# Minibinder design against a DivIVA domain-containing protein

The target is a DivIVA domain-containing protein from Nocardia cyriacigeorgica.

Target sequence: MLAPADVHRMRFTPAPLEQRGYHVEEVDAFLDLVAATLAHDGPGSLTVDDVRAVRFTVARLGVRGYQRDEVDAFLDLVVTALQQPVGLR

Starting binder: SLEEEIERLKKEIIEEAKRKGVSARRYETIMRIMEFAMNFPSKEVQIEALKTLLKRVESIPPQ

Here is the predicted structure of the unmutated complex.
């Protein structure tokens, strides 16, 4: 079961500047919504469609971003978790 | 068996990450995501999660 604490323990690798990763603050803010959704404890419940539709700004030249593939892989697990019946998450 | 499939997928993920030449830091993150996949209560769901992780690792450009 993917727990809210698991979301907060993710530490994505900074992308090399030449690869330009996802905008750190945007990813972190979205993961707060994910954690709240998994906790069943907030008005901003995300759906599978919300997670699949999310788009993050690519960090500007000289600004650190997260490795995109790592974020994408973790969001795949979030989708899987949201597809489970309540109580099996 | 489902257990055999799970072990095969875990090995494939590890081998694929090594083949891509990812740094130790990135390897740690991939292994943490694998750990989360293993926390799903159903073995069928664990297999689905591992397959999607493998696809993502396969898409990493070689380092």

Every structure and every change in binding described here is a computed prediction, not a measurement.

## The acidic patch around target D69 and E70

R26E+T29S leaves the binder a far weaker one in the prediction, with no reliable bound pose. In the starting design, R26 on the binder's second helix forms salt bridges with target D69 and E70 and rests against T13 and Q67. Binder T29 lies against target E70 and hydrogen bonds to the backbone of R11. A glutamate facing two carboxylates probably turns attraction into repulsion, but serine also removes a methyl group, and the two effects cannot be separated. The starting design remains the working design.

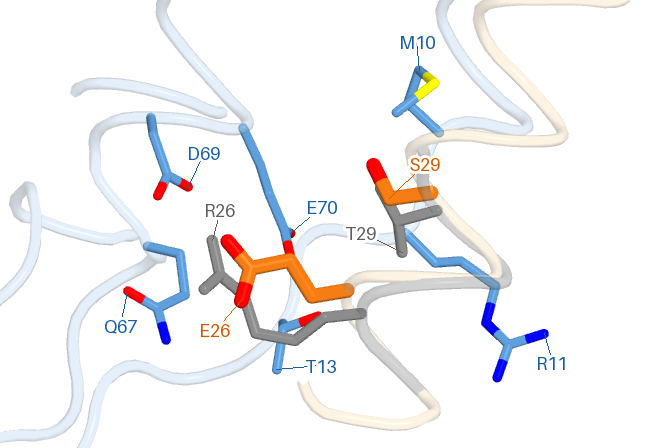
R26E+T29S laid onto the earlier pose near target R11, T13, Q67, D69 and E70, with old side chains in gray, new ones in orange and target residues in blue. Dashes in these pictures mark polar contacts in a single prediction; the text goes by what most predictions agree on, which may be fewer bonds.

With L53G, predicted binding comes out much weaker than for the working design, and again the complex cannot be placed with confidence. L53, on the binder's third helix, only grazes target A73, so lost contact explains little. More likely, glycine loosens the helix and removes hydrophobic bulk that supports the binder's fold.

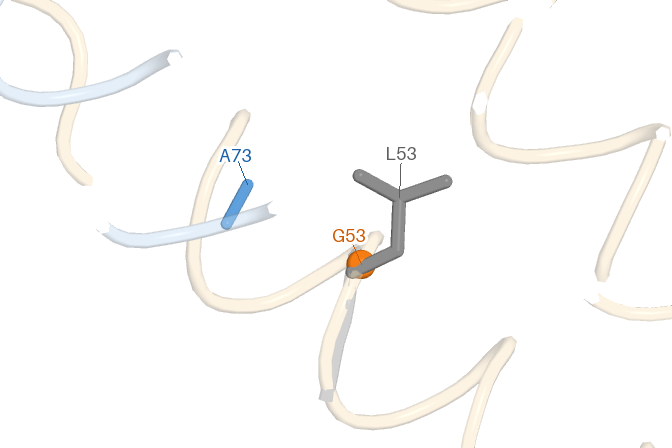
L53G laid onto the earlier pose beside target A73.

It seems that T29R+I60Y, placed in the working design, is highly unfavorable to modelled binding, leaving no dependable pose. Binder T29 sits against target E70, and I60, in the loop after the third helix, against D69. Both swaps add bulk beside the acidic patch and may crowd it, however well arginine matches its charge. Either could be responsible.

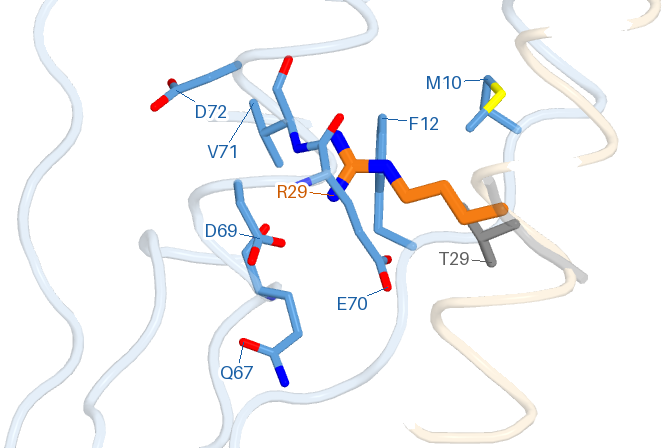
T29R laid onto the earlier pose near target M10, F12, Q67, D69 and E70.

## The hydrophobic surface around target L2, F74 and L77

F36Y on the binder leaves predicted binding flat against the working design. F36, on the second helix, contacts target L2, D6, M10 and F74. Tyrosine keeps these, reaches L77 and hydrogen bonds to the backbone of D6. Binder I33 also gains target A73 and F74, while binder P41 loses target L88. The extra hydrogen bond brings no net benefit, perhaps because the hydroxyl must shed water to make it, and the swap is not kept.

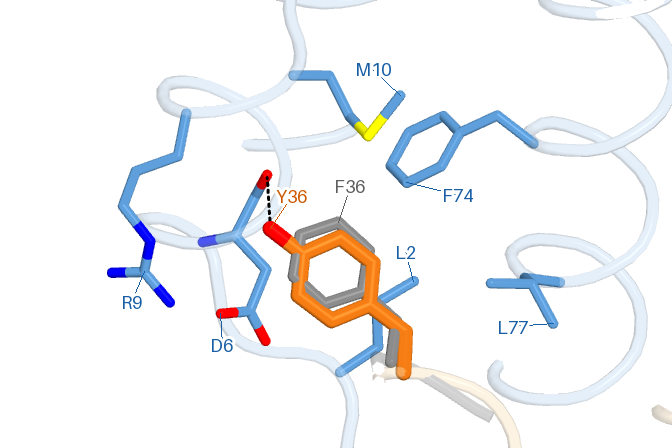
F36Y among target L2, D6, M10, F74 and L77.

F36L makes the binder a far stronger one, as modelled. Leucine gives up target M10, keeps L2, D6 and F74, and adds L77. Binder I33 gains target A73 and F74, and binder R25 loses its hydrogen bond to the backbone of target R11. Tyrosine makes the same packing gains to no advantage, so the contacts alone do not explain the difference. A smaller, flexible aliphatic side chain may simply fit this surface better than a rigid ring. F36L enters the working design.

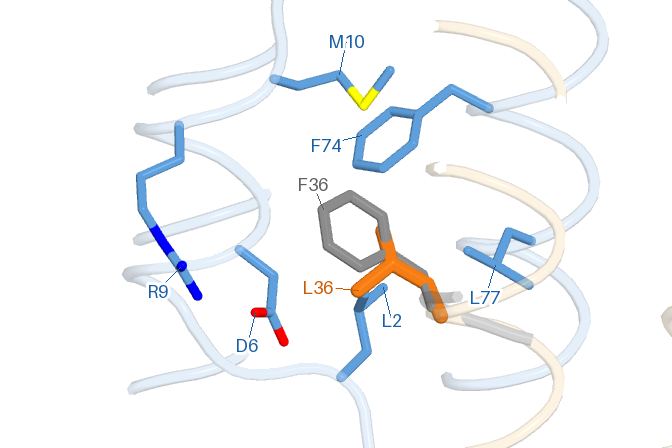
F36L among target L2, D6, M10, F74 and L77.

With R25K+F40Y, computed binding falls far below that of the working design. On the second helix, R25 lies against target T13, which lysine only brushes. Binder F40, in the loop between the second and third helices, covers target L77, T80 and A81. Tyrosine keeps the packing on T80 and A81, trades that on L77 for a backbone hydrogen bond, and bonds to the backbone of A81 too. A hydroxyl may be costly on this largely nonpolar surface, although the lysine could also be at fault.

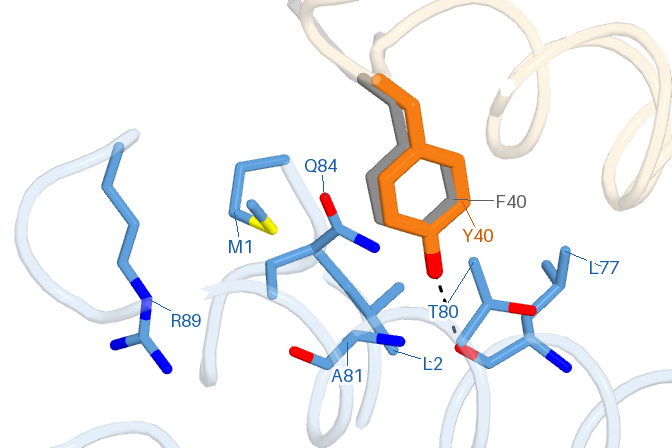
F40Y near target L77, T80, A81 and Q84.

N39T+A49T appears inconsequential for predicted binding. N39, at the end of the binder's second helix, makes a backbone-to-backbone hydrogen bond with target M1. Threonine preserves it and adds packing and a further hydrogen bond to that residue. On the third helix, position 49 only skims target L77 and T80 as either alanine or threonine. Binder F40 gains target Q84, while binder L36 loses target F74. These small changes may offset one another, and neither swap is carried forward.

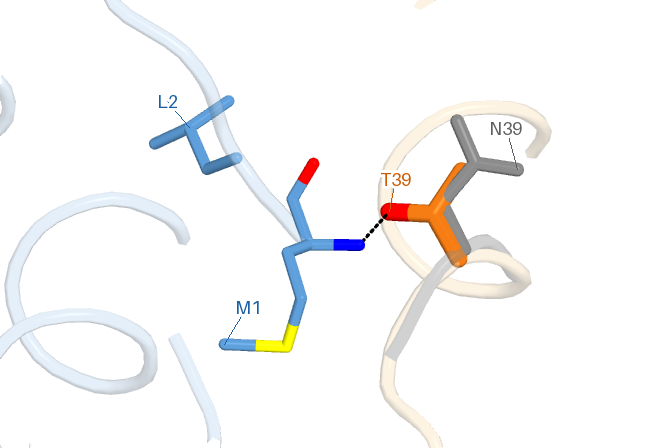
N39T beside target M1 and L2.

R26K+L36I on the binder sends modelled binding sharply down from the working design. Lysine retains the salt bridges to target D69 and E70 and hydrogen bonds to Q67, but loses arginine's contact with T13. Isoleucine keeps target D6 and L77 while losing L2 and F74. Binder R25 gains a hydrogen bond to the backbone of target F12, and binder I60 leaves target D69. Preserving charge and hydrophobicity is not enough here. Side-chain shape probably matters at one or both positions, but this mutant cannot say which.

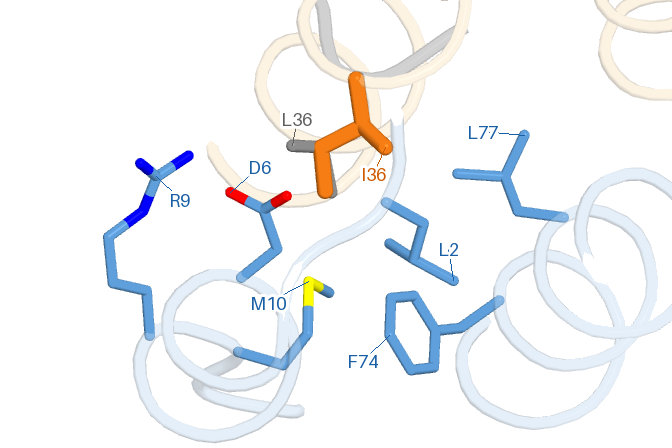
L36I near target L2, D6, F74 and L77.

## The target's R11 loop and the interface margins

R25E leaves the binder a stronger one by prediction. Glutamate lies against target T13 just as arginine does, and the only other change is that binder T29 loses its hydrogen bond to the backbone of target R11. The likely explanation is electrostatic: in the starting design R25 sits close to the like charge of target R11, and an acid should suit that neighborhood better, even though no salt bridge appears. R25E joins F36L in the working design.

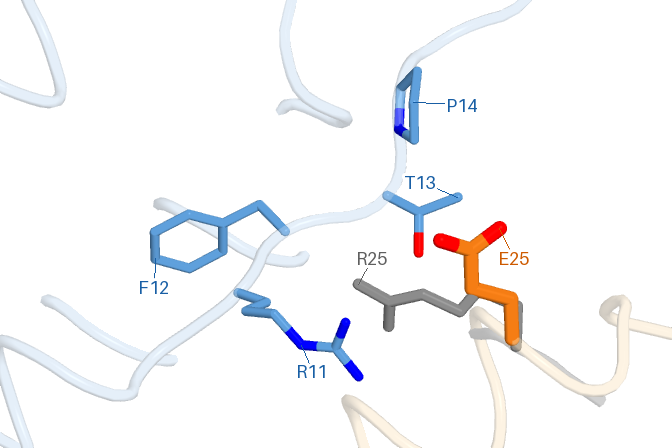
R25E beside target R11, F12, T13 and P14.

With A37E, binding is predicted to be far weaker than for the working design, and no trustworthy pose emerges. A37, on the binder's second helix, makes only glancing contact with target L77. Glutamate probably forces a larger, charged group into a tight hydrophobic space. A residue that contributes little contact can still have little room to change.

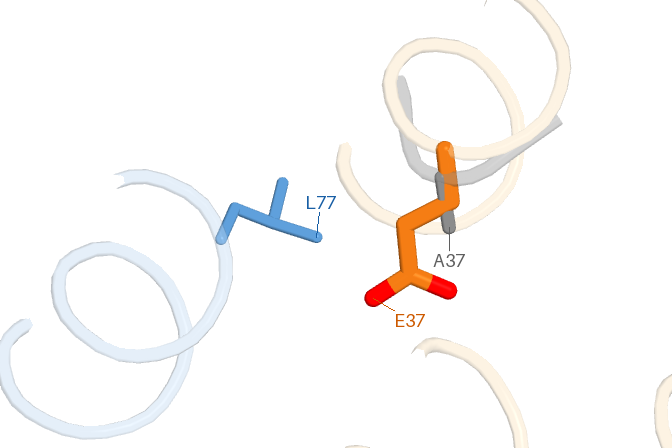
A37E laid onto the earlier pose beside target L77.

T29K proves strongly unfavorable to computed binding. Threonine rests against target E70. Lysine keeps that contact, adds packing on R11 and restores the hydrogen bond to its backbone, but forms no salt bridge with E70. Meanwhile binder R32 loses target M10 and binder I33 loses target F74. The long side chain may disturb the seating of the second helix, and it also brings a positive charge next to target R11.

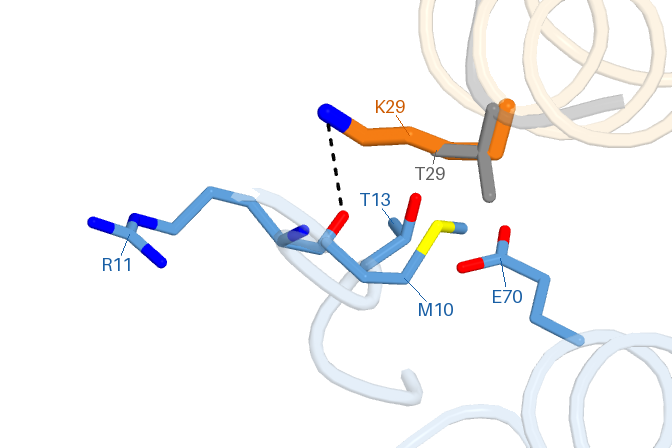
T29K near target M10, R11, T13 and E70.

P41F on the binder takes predicted binding far below the working design, with no convincing placement on the target. P41 sits in the loop after the second helix and lightly touches target M1 and L88, too lightly to account for such a loss. Proline's rigidity may set the shape of the loop that presents binder F40, or the phenyl ring may be too large for the site.

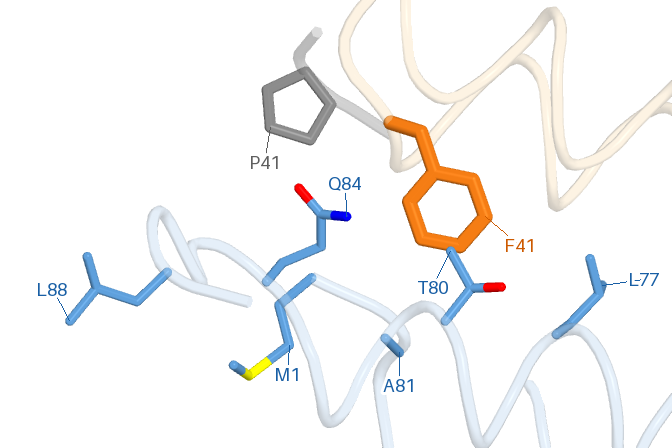
P41F near target M1, L77, T80, A81, Q84 and L88.

## The target helix from E70 to T80 and the helices facing it

R56H yields a weaker predicted binder. R56, on the third helix, lies across target D72 and A73 and forms salt bridges with D72 and D76. Histidine keeps the packing but offers only a hydrogen bond to D76. Binder I33 loses target A73, F74 and L77, while binder F40 regains target L77 and binder T29 bonds to the backbone of target R11. Shorter and mostly neutral, histidine is probably a poor substitute for arginine opposite two aspartates.

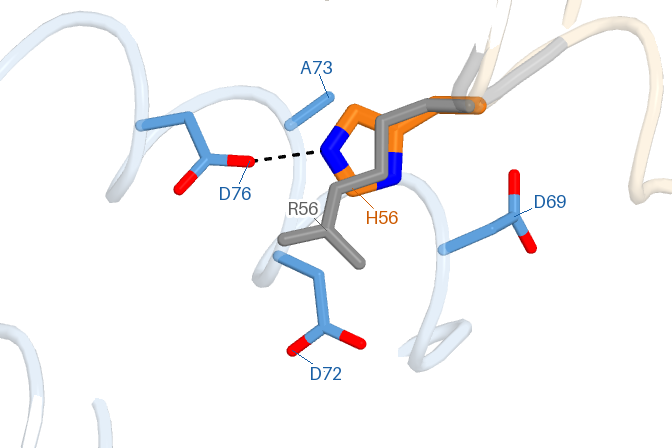
R56H facing target D72, A73 and D76.

With L53F, modelled binding comes out about equal to the working design. The ring makes fuller contact with target A73 than leucine does. Binder T29 recovers its hydrogen bond to the backbone of target R11, and binder I33 loses target F74. Taken with the glycine mutant, this suggests that position 53 needs hydrophobic bulk but is flexible about its shape. Leucine stays.

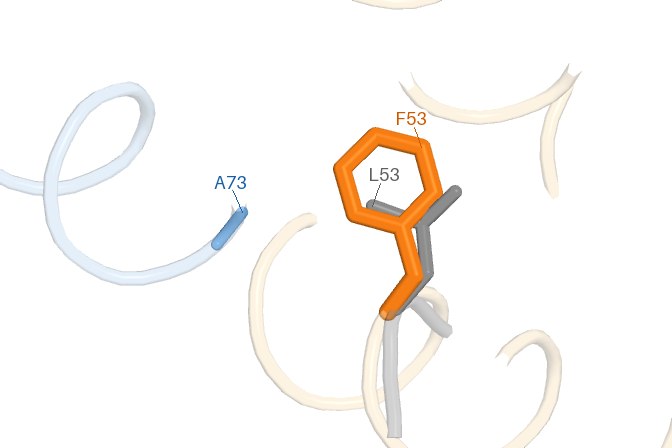
L53F beside target A73.

R32M+L36V seems to make little difference to predicted binding. R32, on the binder's second helix, contacts target M10, whereas methionine spreads across R9, M10 and R11 without a positive charge. Valine holds target L2 and L77 but no longer reaches D6 or F74. Binder I33 also loses target F74, and binder T29 bonds to the backbone of target R11. A gain at 32 could be masking a loss at 36, or both swaps could be neutral. Neither is kept.

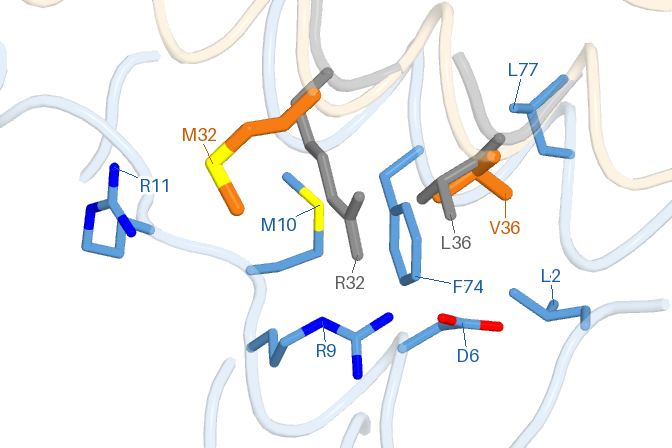
R32M+L36V near target L2, R9, M10, R11, F74 and L77.

M38I+T52Q on the binder raises computed binding above the working design. Position 38, on the second helix, makes no consistent target contact with either side chain. On the third helix, T52 lies against target D76, and the longer glutamine keeps this contact while reaching T80 with a hydrogen bond. Binder I33 loses target F74. The new bond is the visible candidate for the gain, but I38 could act through the binder's fold, so the credit belongs to the pair. Both enter the working design.

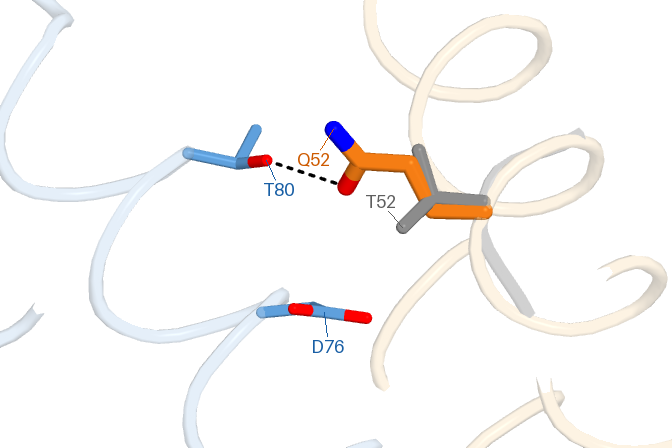
T52Q beside target D76 and T80.

T29I leaves the binder weaker in the prediction. Isoleucine sits against target E70 as threonine does, and binder I33 regains target F74, but binder E25 loses target T13 and binder R32 loses target M10. As with lysine, a larger side chain here seems to ease the second helix away from the target's M10 to T13 loop. Threonine stays.

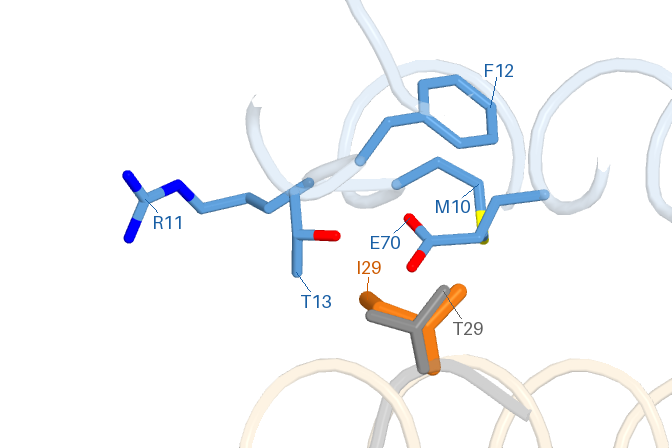
T29I near target M10, R11, T13 and E70.

## What the target wants from a binder

The best design overall carries R25E+F36L+M38I+T52Q. It has a confidently modelled interface and is predicted to bind far more strongly than the starting design.

Final binder: SLEEEIERLKKEIIEEAKRKGVSAERYETIMRIMELAINFPSKEVQIEALKQLLKRVESIPPQ

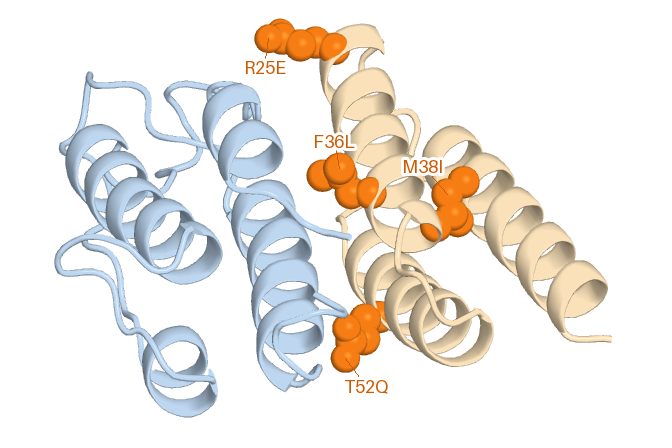
The final complex, with the target in pale blue, the binder in pale orange and the side chains that differ from the start as orange spheres.

The predictions favor a hydrophobic center with matched charges around it. Binder I33, L36 and F40 cover target L2, M10, A73, F74, L77, T80 and A81. Position 36 does best as leucine, clearly ahead of either aromatic residue tried, while isoleucine and valine appear only in paired swaps and cover less of the target.

Opposite the target's acidic residues, the predictions favor keeping arginine: binder R26 for target D69 and E70, and binder R56 for target D72 and D76. The evidence is more direct at 56, since 26 changes only alongside other swaps. Near target R11 the preference reverses, and binder position 25 does better as glutamate. Glutamine at 52, reaching target T80, is favored together with I38.

Binder position 29 does best as the compact threonine, and the lightly contacting A37, P41 and L53 seem to supply fit and structural support. The predictions argue against larger residues at 29, glutamate at 37, phenylalanine at 41 and glycine at 53. They also give little reason to pursue hydrogen bonds for their own sake, since several mutants add them and come out no better, or much worse.